The target is a Desulfobacterales protein containing a type I restriction enzyme R protein N-terminal domain. The site is largely helical, with arginines set around a hydrophobic patch, and the binder is a 74-residue miniprotein that meets it with two helices.

Target sequence: MEDTLIDYITGKTIPNVGPEESRQTFERFLVKEKGYDKHDIRVDEPICVTFQGEAYHSTIDLVVFCKDRPVMAVRCIAGSLGSYEREILAGARLVYEFQIPFSVATNGLDALMRDVVTGKQRGKGLDALPSKEEALKVTLECPPFPNEKKEREMIIFRSYNIDKFHDECNG

Starting binder: MKIKFPKENSSEKQEKVEEEILDMFKEGIKKAGLSLKKLDKVYKLIRKLILEMFKNKDEKKVESYVDEIEKIIQ

All structures and changes in binding described here come from computation, not measurement. Each variant is built on the incumbent, the best design so far, and compared with it.

## Variant 1

Q: What does L22M, in binder helix 1, do?

A: It is predicted to boost binding, and is kept. Methionine lies against target R152 and I155, as leucine did, while R152 trades salt bridges with binder E15 and E19 for one with D23. The flexible, unbranched side chain may fit better, though the contacts do not settle why.

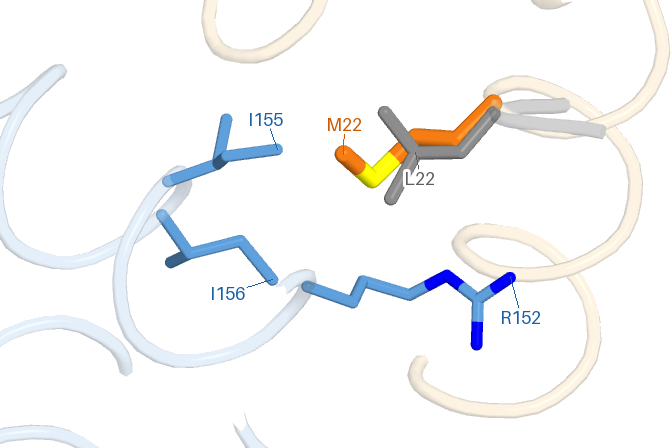
L22M with the old side chain gray, the new one orange, and target R152, I155 and I156 blue. Throughout, dashed lines are the polar contacts of just the one model drawn; the discussion ignores those that don't recur across predictions.

## Variant 2

Q: How does R47T/L51Y, in helix 2, fare?

A: It ranks higher and becomes the incumbent. Threonine gives up arginine's hydrogen bond to the target S159 backbone but stays against Y160. The larger tyrosine rests on target S83, which leucine only grazed. Binder E15 also regains its bridge to target R152. Neither swap can be credited alone.

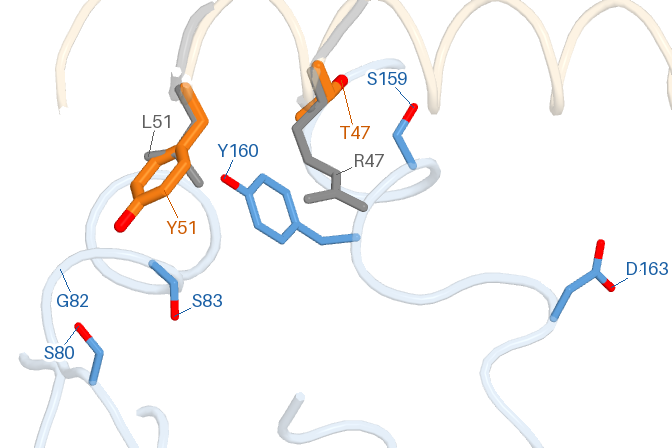
R47T/L51Y beside target G82, S83, S159 and Y160.

## Variant 3

Q: What follows from Y51W in helix 2?

A: The swap is predicted to be neutral, so tyrosine stays. Tryptophan covers target G82 as well as S83, but the smaller aromatic ring may already supply most of the useful packing.

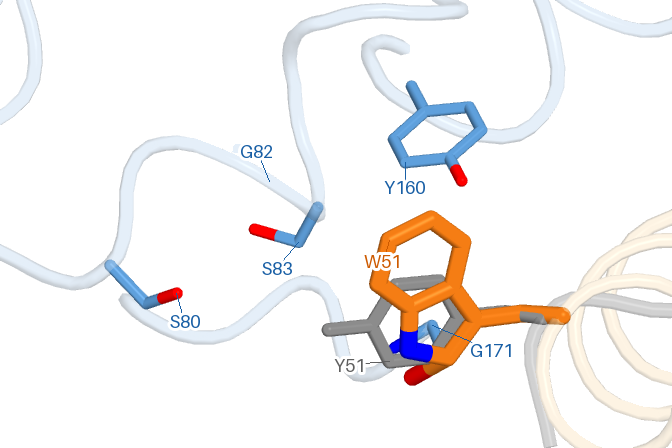
Y51W near target S80, G82, S83 and Y160.

## Variant 4

Q: Does K48F, in helix 2, change anything?

A: Computed binding holds about level, and the incumbent stands. Neither lysine nor phenylalanine makes lasting contact with the target, so the added hydrophobic surface apparently finds no partner.

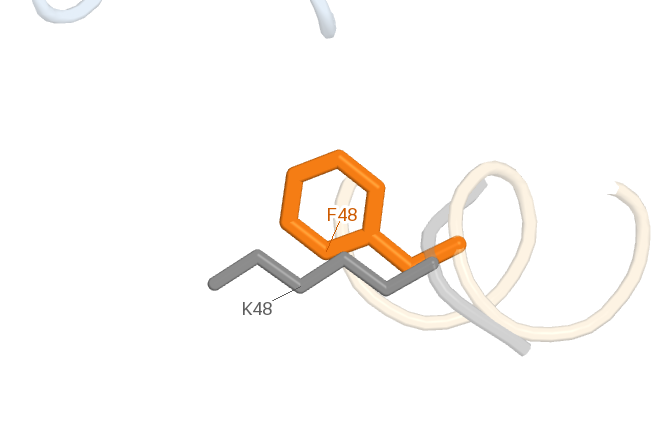
K48F, with no target residue near enough to draw.

## Variant 5

Q: What is the effect of D40L/K55D, both in helix 2?

A: Computed binding goes down sharply, and the pair is dropped. Leucine replaces a salt bridge to target R158 with packing against F51, R158 and I162. Binder position 55 reverses charge but only skims target G82 either way. The lost bridge is a plausible cause, though this variant cannot separate the swaps.

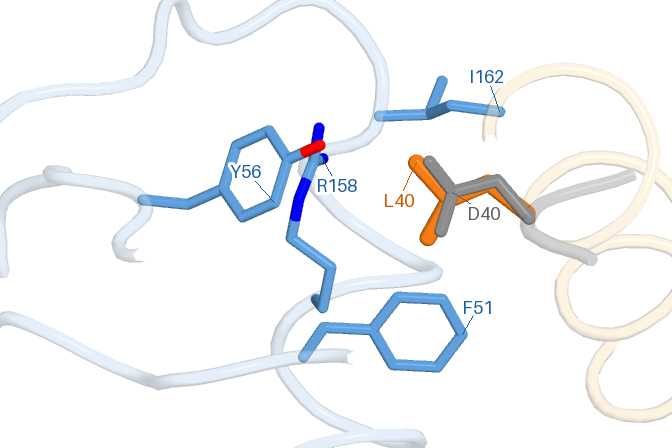
D40L among target F51, Y56, R158 and I162.

## Variant 6

Q: How does D40L do by itself?

A: It ranks lower than the incumbent and is set aside. Leucine again contacts target F51, R158 and I162, but cannot pair with the arginine's positive charge. That pairing seems worth more than the added hydrophobic contact.

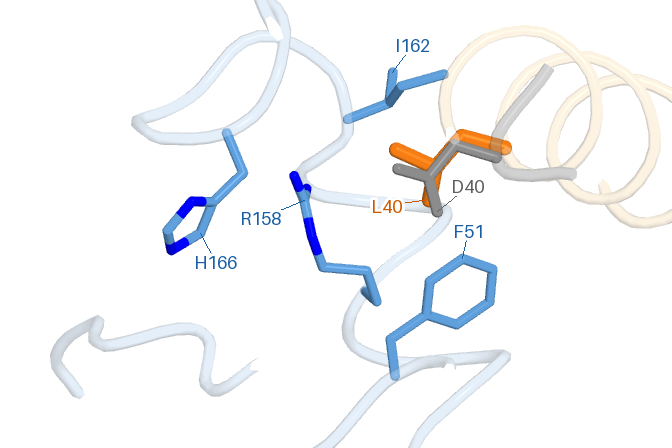
D40L alongside target F51, R158, I162 and H166.

## Variant 7

Q: And K55D by itself?

A: It is predicted to diminish binding, so lysine stays. The faint contact with target G82 disappears, as does a hydrogen bond from binder Q14 to target R114. The local contacts explain little, but each half of D40L/K55D now shows a cost of its own.

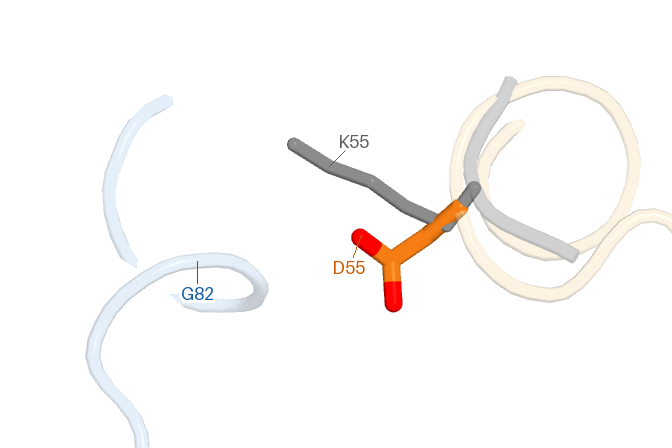
K55D near target G82.

## Variant 8

Q: Where does Y43L, in helix 2, rank?

A: It ranks far lower and is discarded. Tyrosine sits against target F51 and I155; leucine keeps both neighbors and adds R158. The contacts alone do not explain so large a loss. Perhaps a broad, flat ring fills this patch in a way a branched side chain cannot.

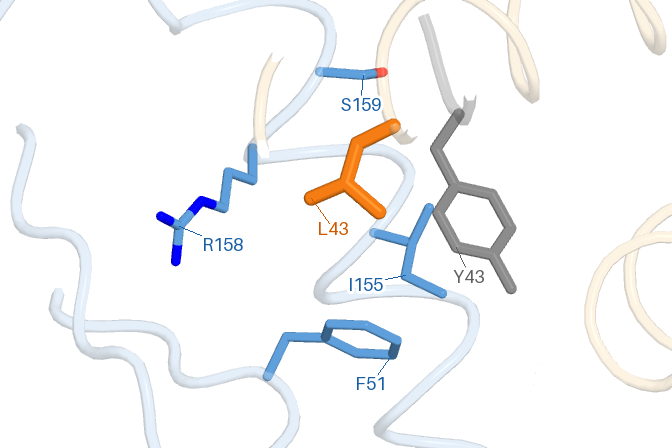
Y43L with target F51, I155, R158 and S159.

## Variant 9

Q: What happens with Q14K in helix 1?

A: This swap is predicted to be deleterious and is not kept. Glutamine leans on target R86 and hydrogen-bonds to R114, whereas lysine holds on to neither. Its positive charge is probably unwelcome beside two arginines.

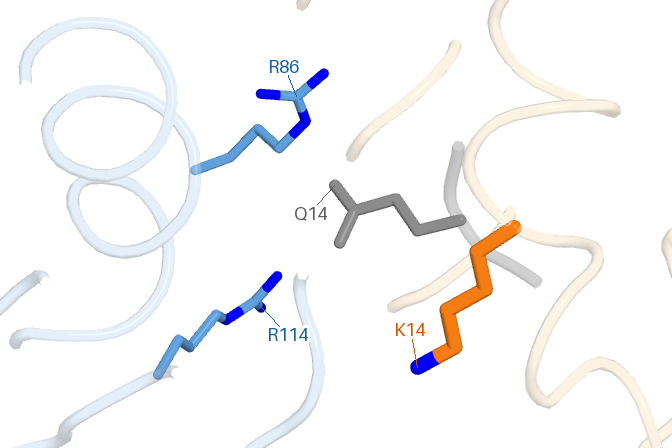
Q14K beside target R86 and R114.

## Variant 10

Q: How does Y51R, in helix 2, compare?

A: Computed binding goes down, and tyrosine remains. Packing on target S83 gives way to glancing contact with S83 and Y160. Taken with the neutral tryptophan swap, this suggests that an aromatic ring suits the spot better than a flexible, charged chain.

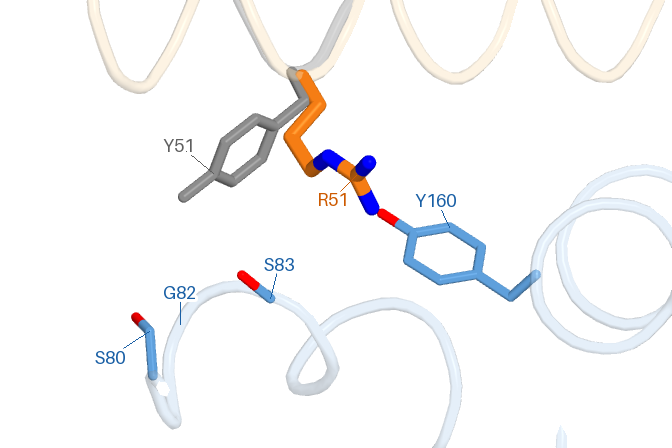
Y51R near target G82, S83 and Y160.

## Variant 11

Q: What does E15D do in helix 1?

A: It ranks about the same, leaving the incumbent in place. Glutamate bridges to target R93 and R152. The shorter aspartate loses R93 but keeps R152 and adds a backbone hydrogen bond with it. A new bridge from binder E18 to that arginine may help compensate.

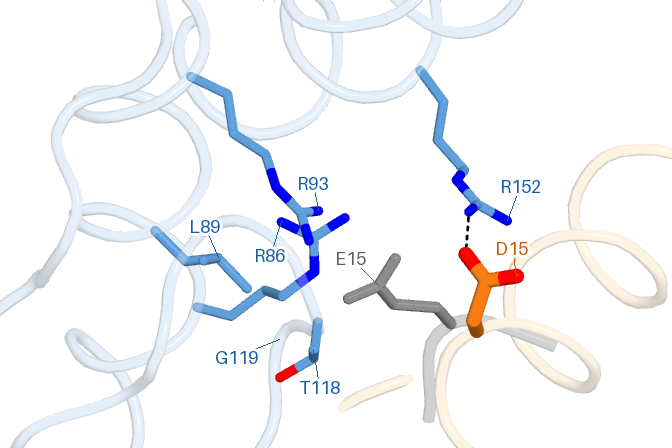
E15D with target R86, R93 and R152.

## Variant 12

Q: What comes of L39Q in helix 2?

A: Computed binding goes up, making this the incumbent. Leucine's packing against target F51 and Q52 is exchanged for a hydrogen bond to Q52. Binder L36 now reaches target F51, and binder K26 bridges to target E151, although the Q14 bond to target R114 is lost. The gain may come from giving one amide another to pair with while F51 stays covered.

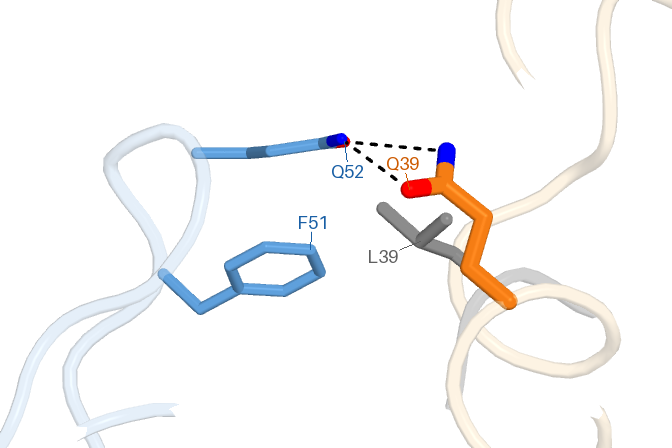
L39Q next to target F51 and Q52.

## Variant 13

Q: How does S11A, in helix 1, affect binding?

A: It is predicted to be neutral, and serine stays. Removing the hydroxyl costs a hydrogen bond to the target G119 backbone, while alanine nestles against G119 and K120. Either the bond contributes little or the packing offsets it.

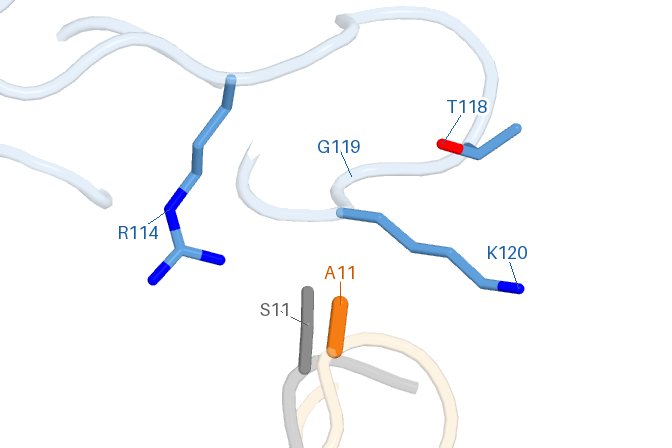
S11A beside target T118, G119 and K120.

## Variant 14

Q: With Q39 now next to it in helix 2, what does D40L do?

A: It is again predicted to diminish binding, so aspartate is retained. Leucine reaches target F165 as well as F51, R158 and I162, but the R158 salt bridge goes, along with bridges from binder E15 and K26 to target R152 and E151. Even wider packing appears not to replace the charge pairing.

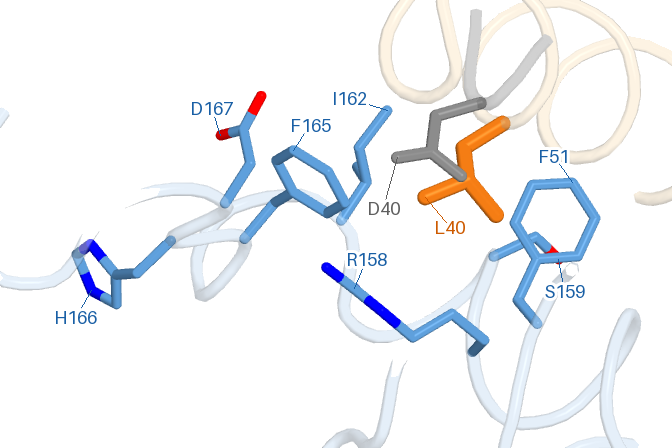
D40L among target F51, R158, I162 and F165.

## Variant 15

Q: What results from D40Y/Y51M in helix 2?

A: The pair ranks far lower, and the incumbent holds. Y40 lies against target F51, R158 and I162 and hydrogen-bonds to E54, but forfeits the R158 bridge. M51 keeps target S83 and loses G82, and the binder shifts position. The result fits a preference for acid at binder position 40, though either swap could contribute.

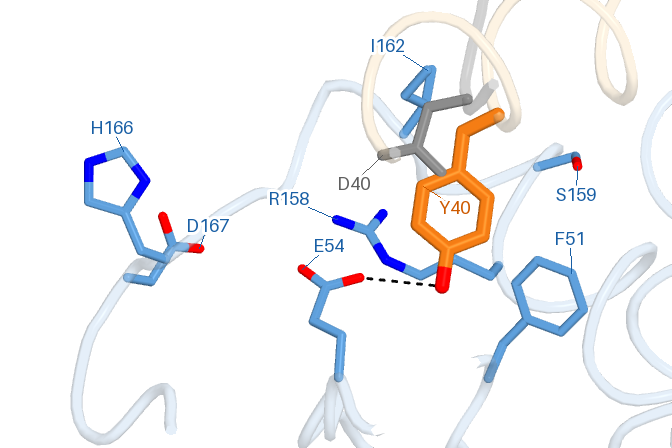
D40Y with target F51, E54, R158 and I162.

## Variant 16

Q: How does E18R/K37R, with a swap in each interface helix, fare?

A: It is predicted to be strongly deleterious and is dropped. E18 formed a salt bridge with target R86; R18 puts a like charge there, despite new contacts with I156 and Y160. R37 hydrogen-bonds to target H166, where lysine only brushed E168, C169 and N170. The binder moves, and its E15 and K26 lose their bridges. Repulsion is a likely cause, but neither swap is tested alone.

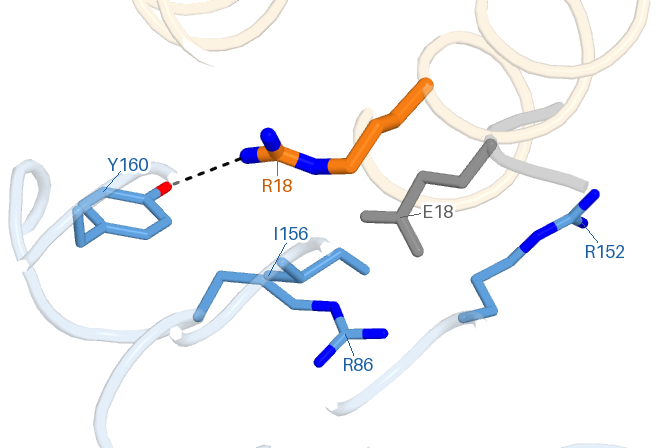
E18R near target R86, R152, I156 and Y160.

## The resulting design

The best design is variant 12, which carries L22M/L39Q/R47T/L51Y. It ranks far higher than the start, and its interface is predicted with confidence.

Final binder: MKIKFPKENSSEKQEKVEEEIMDMFKEGIKKAGLSLKKQDKVYKLITKLIYEMFKNKDEKKVESYVDEIEKIIQ

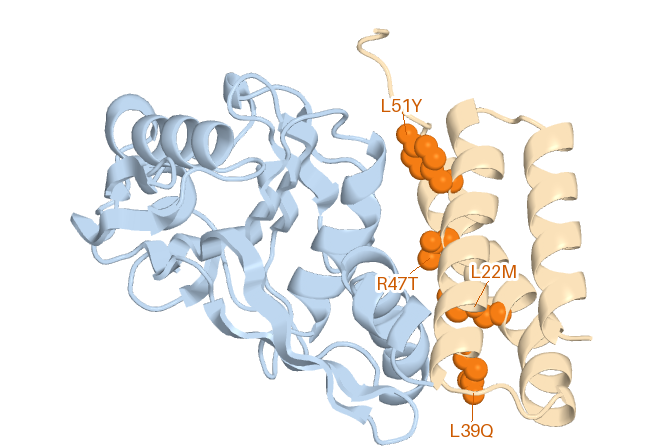
The final complex, with the target pale blue, the binder pale orange and side chains changed from the start as orange spheres.

On binder helix 1, the predictions favor acidic and polar side chains facing the target's basic ones: E12 at K120, E15 at R93 and R152, E18 at R86 and E19 at R152, with glutamine preferred to lysine at position 14. E12 and E19 are never varied, so their roles rest on contacts alone. Methionine suits position 22, against target R152 and I156.

On helix 2, they favor glutamine at 39 to hydrogen-bond with target Q52, aspartate at 40 for R158, tyrosine at 43 on F51 and I155, and an aromatic ring at 51 over G82 and S83. T47, against target Y160, is supported only together with Y51.

Alanine at 11, aspartate at 15 and phenylalanine at 48 are tolerated without predicted gain. The predictions argue against positive charge near target R86 and R114, arginine at binder position 51, aspartate at 55, leucine at 43, and trading the D40 salt bridge for hydrophobic bulk.